Client: What is the target, and where does the binder sit?

Consultant: It is a TrpR like protein, YerC/YecD, from the Parcubacteria group, possibly just one domain of it. The site is mostly helical, with hydrophobic patches bordered by charged residues. The outcomes and structures we discuss are all computed predictions, not measurements.

Client: The target sequence is MPHVSRKKLKKKVFIKIGEKLSDTVAKANSAREVRWIFKELITPTECVMLAKRLAIILMLEKGHSFNTIQRTLKVTPQTIVRFWKITKQSLHKSVIKEISASKTKGDFWQELEKLILLGMSPRGR

The starting binder is EDEDWREELRRQARAMIRVLLRAFREAEESEDSNSEDGREYRMYAGLLAFRVADVYTEVIEEAEQ

Predicted structure:
């Protein structure tokens, strides 16, 4: 493999890992299995940031003001704008739509809040 | 080519997101929906779907460099 760049090799490896992950996700039938997949991909710090980002987006979808979002999630207007732009990406649209339409969104929000508070506390558990 | 690579990434992302969003909906409609396991299933399925969208979008945008 004398001329394969490191960037091109990483792309091929990423596709193969994605195929295996997609197969594993397709076979997932339990909370334990989905939790395992999540923890293999996401560090605790990334999890907190992901939860906060999703919360911003869901609040925007509900029509909350920037001021309310800033106070609730302790973020800057620049951060809100940045994540609002992400909602225009094709891959994100279906995810946001499905979660926003959830019949159990109150429970989903409660779980998100726990993750966010974990990141705001030095030992948030 | 880079365009073929990007289209393959999009295909993988959509396939995974579709499965995870199905899991999200099924967990919501399950008789176990209010159990700790059911709430975790729904939350992690939703968060993982969102993370897949994030990661694949970032990689696709880097491939355009």
């Amino acid at each position: 493999m004398p001329h394969v760049s490191r960037k091109k090799l990483k792309k091929k490896v990423f596709i193969k890992i994605g195929e295996k992950l997609s197969d594993t996700v397709a076979k997932a039938n339990s909370a334990r299995e989905v939790r395992w997949i999540f923890k293999e991909l996401i560090t605790p710090t990334e999890c907190v940031m992901l939860a906060k980002r999703l919360a911003i987006i869901l609040m925007l979808e509900k029509g909350h003001s920037f001021n309310t979002i800033q106070r609730t999630l302790k973020v800057t207007p620049q951060t809100i704008v940045r994540f609002w732009k992400i909602t225009k990406q094709s891959l994100h649209k279906s995810v946001i739509k499905e979660i926003s339409a959830s019949k159990t969104k109150g429970d989903f929000w409660q779980e998100l809040e726990k993750l966010i508070l974990l990141g705001m506390s030095p030992r948030g558990r | 080519e880079d365009e073929d690579w990007r289209e393959e990434l999009r295909r993988q992302a959509r396939a995974m997101i579709r499965v995870l969003l199905r899991a999200f909906r099924e967990a919501e409609e399950s008789e176990d929906s209010n159990s700790e396991d059911g709430r975790e299933y729904r939350m992690y399925a939703g968060l993982l779907a969102f993370r897949v969208a994030d990661v694949y979008t970032e990689v696709i945008e880097e491939a355009e460099q």

How do they meet?

Consultant: Through two binder helices. Helix 1 runs past target I15, V25, L91 and S102. Helix 2 lies against target F38, L54 and F108, and forms salt bridges with target R35, E46, R53 and E111.

Client: The first candidate mutates the binder with E28->N + Y41->A + A49->L + Y56->F. What happens?

Consultant: Predicted binding is greatly reduced, and the complex cannot be placed reliably. Binder E28 originally hydrogen-bonds to target S102, Y41 covers target A31 and V34, and A49 and Y56 touch target V95 and F14. Losing the Y41 ring or crowding V95 could hurt, but no mutation is isolated.

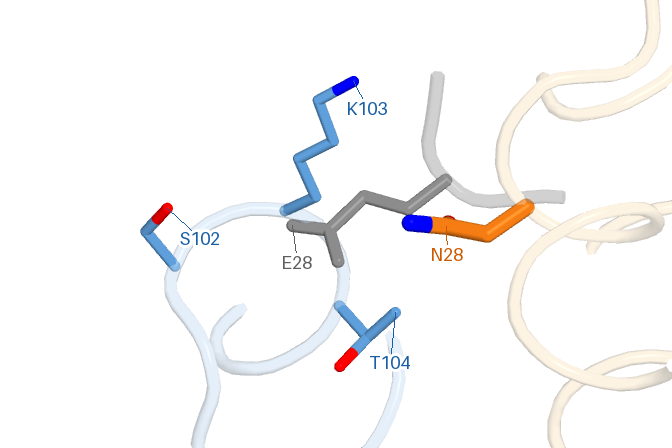
E28->N near target S102, K103 and T104, with the old side chain gray, the new one orange and target residues blue. These views use one predicted model apiece and draw its polar contacts as dashes; only those that persist from model to model count as bonds in the text.

Client: What about M16->F + F50->M?

Consultant: Predicted binding is essentially unchanged. Binder F16 takes over methionine's contacts with target L21 and S22. M50 keeps target R53, L54, H92 and V95 but loses L50 and I57. Both swaps stay hydrophobic, which may explain the tolerance. The starting design remains the running best.

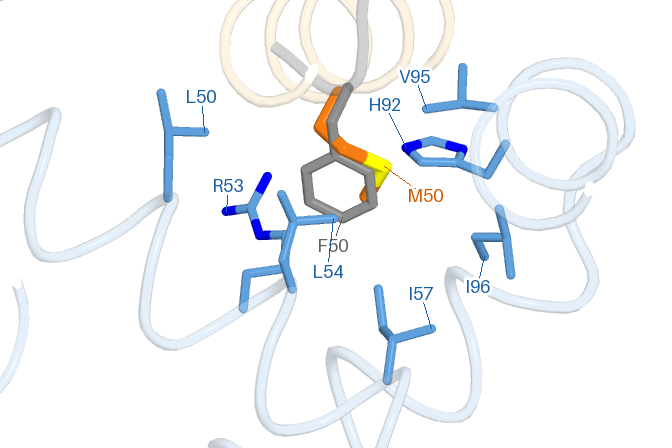
F50->M among target L50, R53, L54, I57, H92 and V95.

Client: And L20->E + Y41->F + L47->Y + F50->S?

Consultant: The set is computed to be highly unfavorable, with no dependable binding arrangement. Binder L20, L47 and F50 normally meet greasy target residues, including V25, F38 and L54. Adding charge or hydroxyl groups there plausibly costs more in lost hydration than it repays, though the mutations cannot be separated.

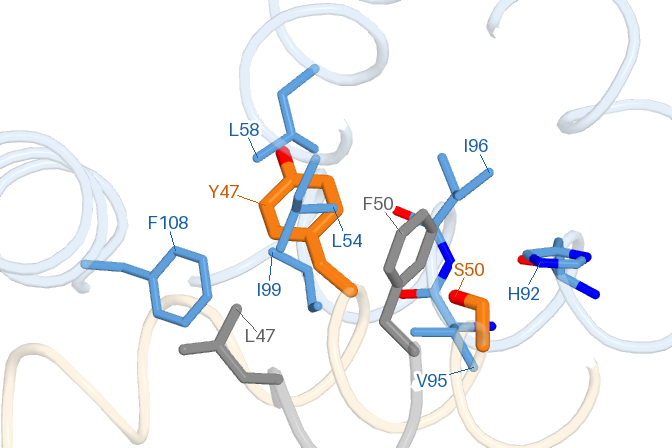
F50->S + L47->Y overlaid on the earlier design's pose, near target L54, H92, V95 and F108.

Client: How does Q12->L + E40->P + A45->F + A49->K fare?

Consultant: Predicted affinity falls steeply, and the docking is uncertain. Leucine cannot make binder Q12's hydrogen bond to the target I15 backbone. Proline removes the salt bridge to target R35 and tends to disrupt helices. The other mutations put bulk near target V34 and charge near V95. Any could contribute.

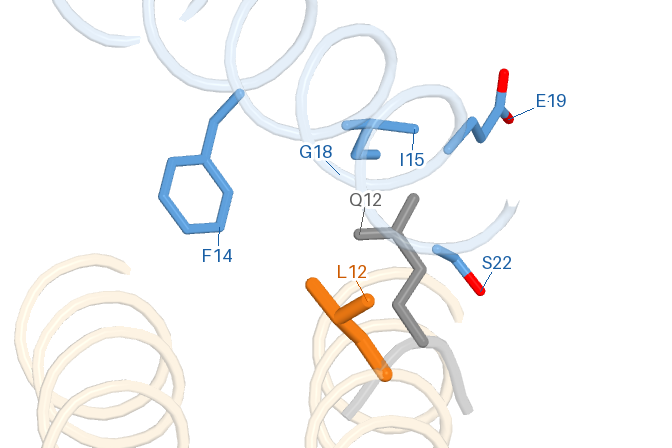
Q12->L overlaid on the earlier design's pose, near target I15, G18 and E19.

Client: What does G46->I do?

Consultant: Predicted binding is greatly improved. Glycine in binder helix 2 only grazes target V95 and I99, whereas isoleucine nestles against L54 and I99. It probably fills an empty hydrophobic space, and may also steady the helix. This becomes the running best, carrying I46 forward.

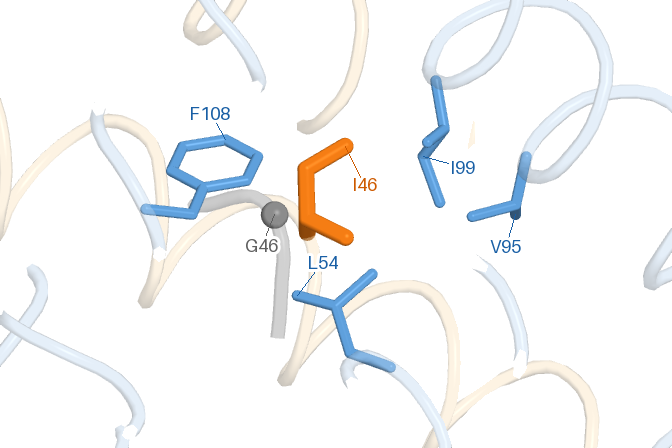
G46->I among target L54, V95, I99 and F108.

Client: Next is R14->Q + A53->L.

Consultant: That pair is predicted to be deleterious. Binder position 14 still touches target L91, and position 53 still touches L91 and H92, so local contacts do not explain it. Further away, binder D2 loses its salt bridge to target K11 and Q12 its hydrogen bond to I15, perhaps reflecting a shift of helix 1.

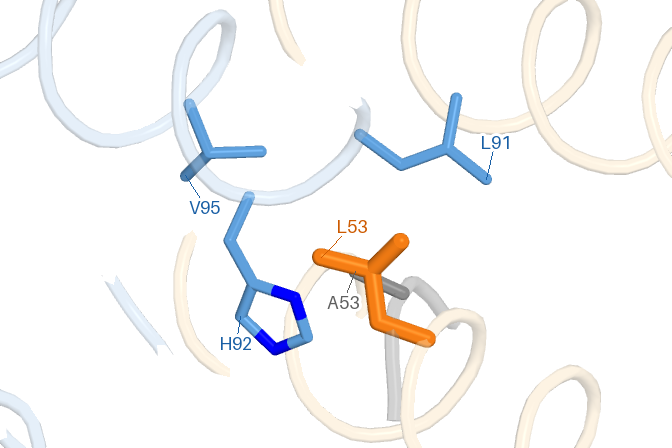
A53->L beside target L91, H92 and V95.

Client: And F24->S?

Consultant: Predicted affinity falls sharply. The binder's ring lies against target E98, S102 and F108, while serine makes no lasting contact. As this is the only mutation, the large nonpolar side chain appears to be an anchor.

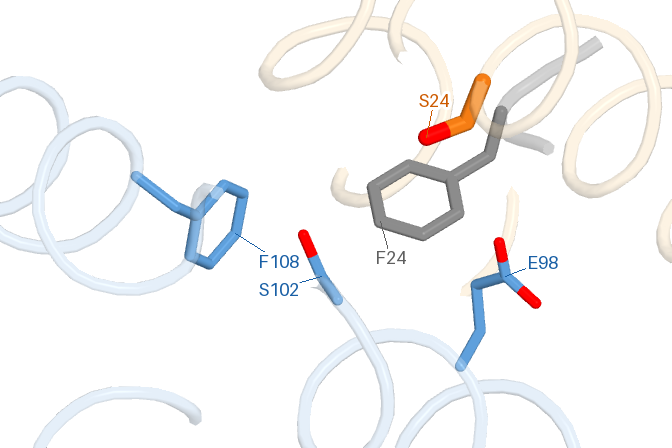
F24->S beside target E98, S102 and F108.

Client: What about E8->F + L9->D + Q12->S + E28->L?

Consultant: Predicted binding is severely reduced, and no trustworthy complex emerges. Aspartate replaces the binder leucine lying on target F14, serine may not reach the I15 backbone, and L28 cannot offer side-chain hydrogen bonds to target S102 and T104. Removing binder E8's like charge near target E19 does not compensate.

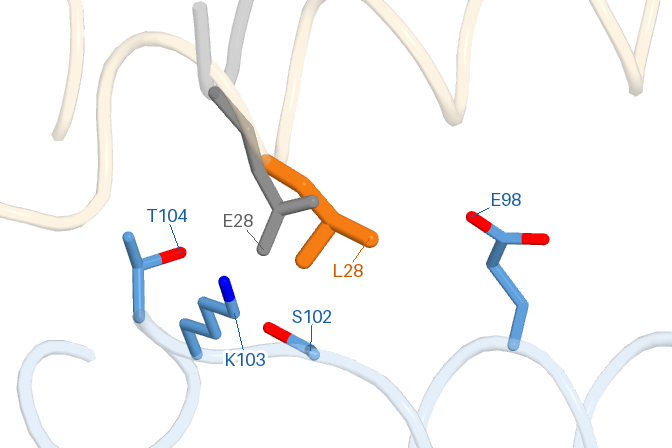
E28->L overlaid on the earlier design's pose, near target E98, S102 and T104.

Client: How about E28->D?

Consultant: It is computed to be unfavorable. The shorter binder side chain still hydrogen-bonds to target S102 and T104, and adds a bond to the K103 backbone. It loses packing on T104, and binder E36 loses a salt bridge to target K114. Glutamate's reach may matter, but the contacts give no clear explanation.

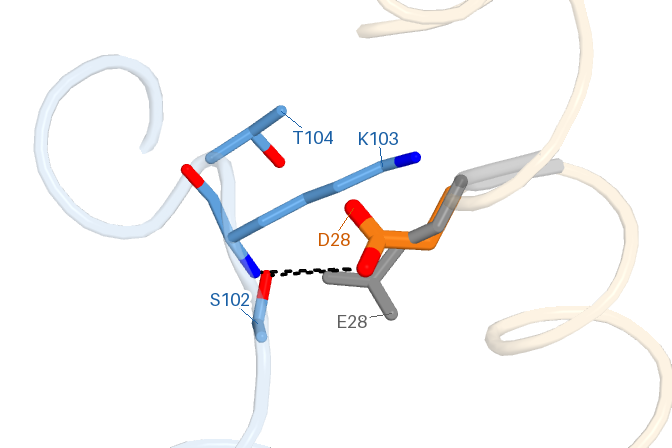
E28->D near target S102, K103 and T104.

Client: And R51->E?

Consultant: Predicted affinity falls. Binder position 51 still rests on target I42 and L50, but its salt bridge with target E46 disappears. Putting an acid near another acid in place of a complementary charge is the likely cost.

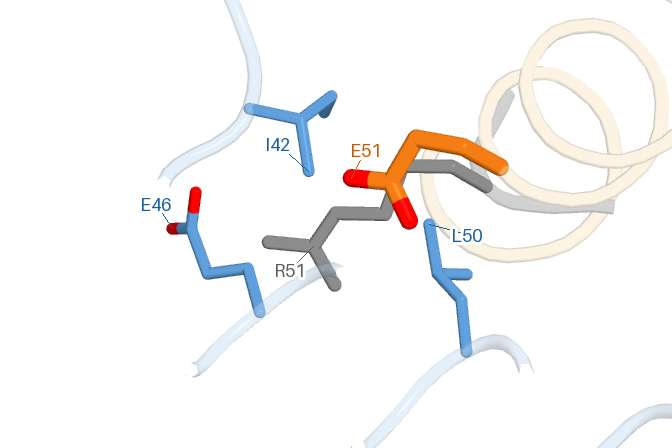
R51->E beside target I42, E46 and L50.

Client: What comes of A13->G + L21->D + E40->K + F50->L?

Consultant: The combination is predicted to be strongly deleterious, with the binder's placement unresolved. Binder L21 ordinarily touches target V95 and E98, an awkward setting for aspartate. K40 would put a positive charge where the binder pairs with target R35, and glycine can loosen helix 1. F50->L cannot be judged in this company.

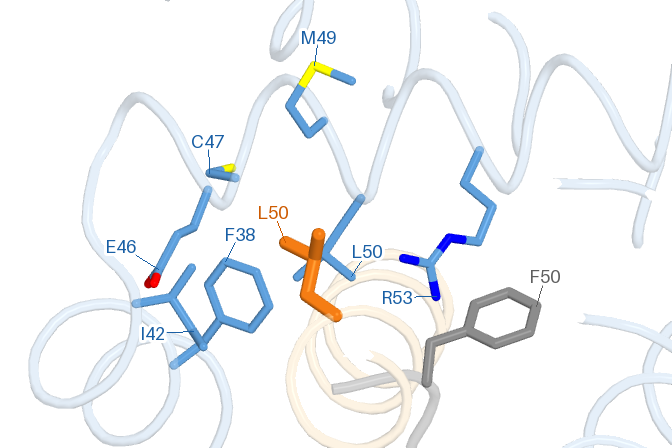
F50->L overlaid on the earlier design's pose, near target F38, I42, L50 and R53.

Client: Then E1->V + I17->Y + F50->M + Y56->K?

Consultant: Predicted binding is much reduced, and the modelled arrangement is unreliable. Binder E1 has no persistent target contact, but I17 sits on target L91 and Y56 on F14. Tyrosine may crowd the former, and lysine gives up an aromatic pairing with the latter. The share of F50->M is unknown.

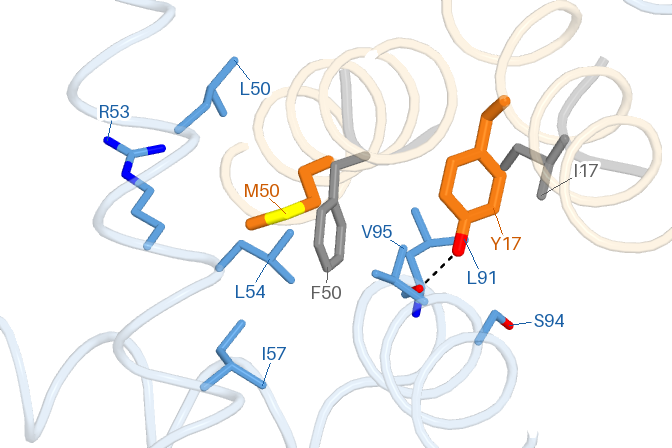
F50->M + I17->Y near target L50, L54, L91 and V95.

Client: What about E28->Y + M43->V?

Consultant: Predicted affinity falls a long way. Binder Y28 touches target T104 but loses the hydrogen bonds to it and to S102. V43 keeps target F108 and E111 but no longer reaches L112 or L115. Either the lost polar contacts or the thinner hydrophobic packing could be responsible.

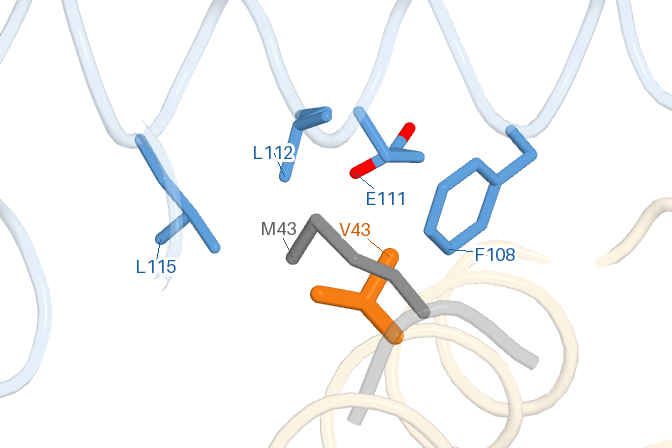
M43->V beside target F108, E111, L112 and L115.

Client: And A23->K + F50->M?

Consultant: Predicted binding is improved. Binder A23 has no regular partner, whereas K23 hydrogen-bonds to the target backbone at V25, A26 and A28 and lies against V25 and A26. Lysine suits the exposed carbonyls at a helix end. M50 trades contacts including target L54, I57 and I99 for L50. The lysine is a plausible source of the gain, but it is not isolated, and both mutations enter the running best.

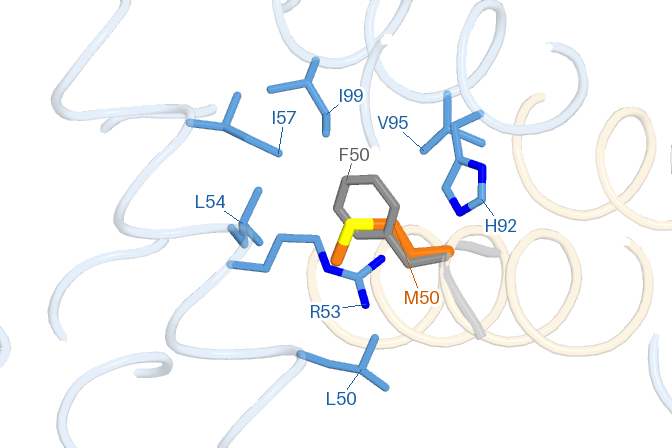
F50->M among target L50, R53, L54, I57 and V95.

Client: How does W5->Y + M16->F + M43->F + A45->L do?

Consultant: It is predicted to be beneficial. Binder F16 adds target V25 to its contacts, F43 adds L54 while keeping F108, E111, L112 and L115, and L45 settles on V34, which alanine hardly reaches. Y5 keeps target K11 and I15 but loses F14. Fuller hydrophobic packing probably helps, though the credit cannot be divided. The whole set joins the running best.

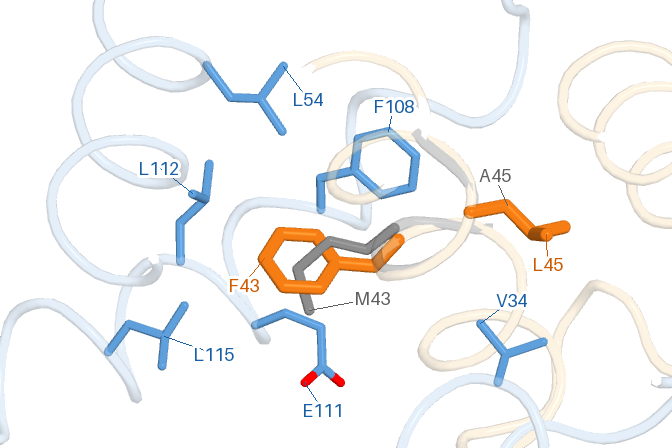
M43->F + A45->L near target V34, L54, F108, L112 and L115.

Client: What about R25->K + F43->Y?

Consultant: The pair is predicted to be neutral. Binder K25 touches target E98 without arginine's salt bridge, and Y43 keeps target F108 and E111 but loses L54, L112 and L115. The contacts do not explain why this costs so little. The running best keeps R25 and F43.

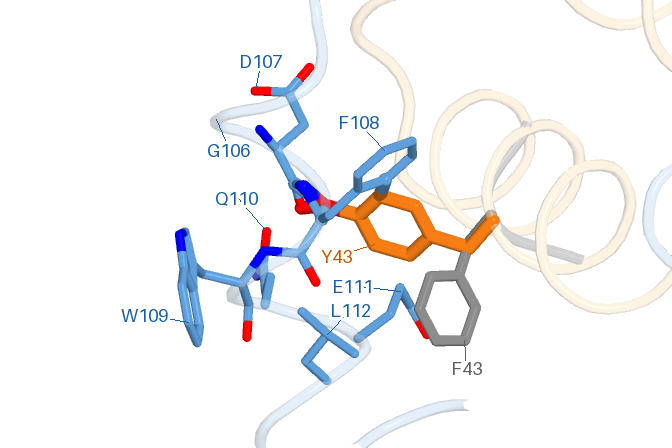
F43->Y near target D107, F108, E111 and L112.

Client: And L20->V?

Consultant: Predicted binding is about the same. The shorter valine only brushes target V25, but binder K23 and L48 now contact that residue and may compensate. L20 is retained.

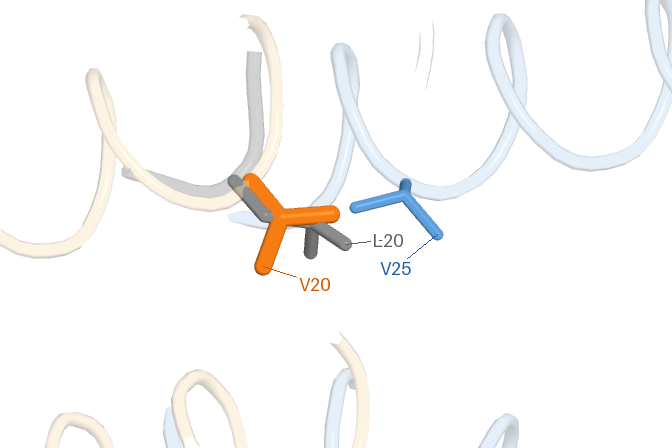
L20->V beside target V25.

Client: Which design is best overall?

Consultant: The one carrying W5->Y + M16->F + A23->K + M43->F + A45->L + G46->I + F50->M. Its predicted binding is greatly improved over the start, and its interface is modelled with confidence.

Its sequence is EDEDYREELRRQARAFIRVLLRKFREAEESEDSNSEDGREYRFYLILLAMRVADVYTEVIEEAEQ

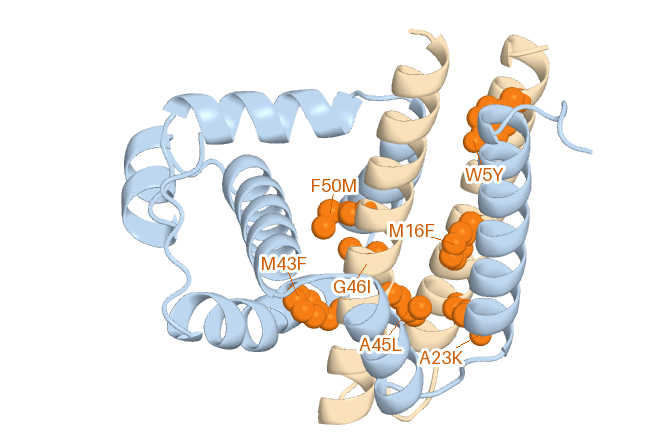
The final complex, with the target pale blue, the binder pale orange and side chains that differ from the start as orange spheres.

Client: What does this target want from a binder?

Consultant: The predictions favor filling the hydrophobic surface around target L54, I99 and F108. The clearest evidence is for isoleucine at binder position 46 and phenylalanine at 24. Binder F16 on target L21 and V25, F43 on L112 and L115, and L45 on V34 also fit, though they are supported only as a group. Binder position 50 accommodates phenylalanine or methionine, and 20 leucine or valine.

Around that core, the predictions favor a positive charge at binder 51 facing target E46, glutamate at 28 reaching target S102 and T104, and probably lysine at 23 meeting the backbone at target A26 and A28. They argue against a small polar residue at binder 24, a shorter acid at 28 or an acid at 51. Less certainly, since the evidence comes from combined mutations, they discourage charges on the hydrophobic contact face and proline or glycine within the binder's helices.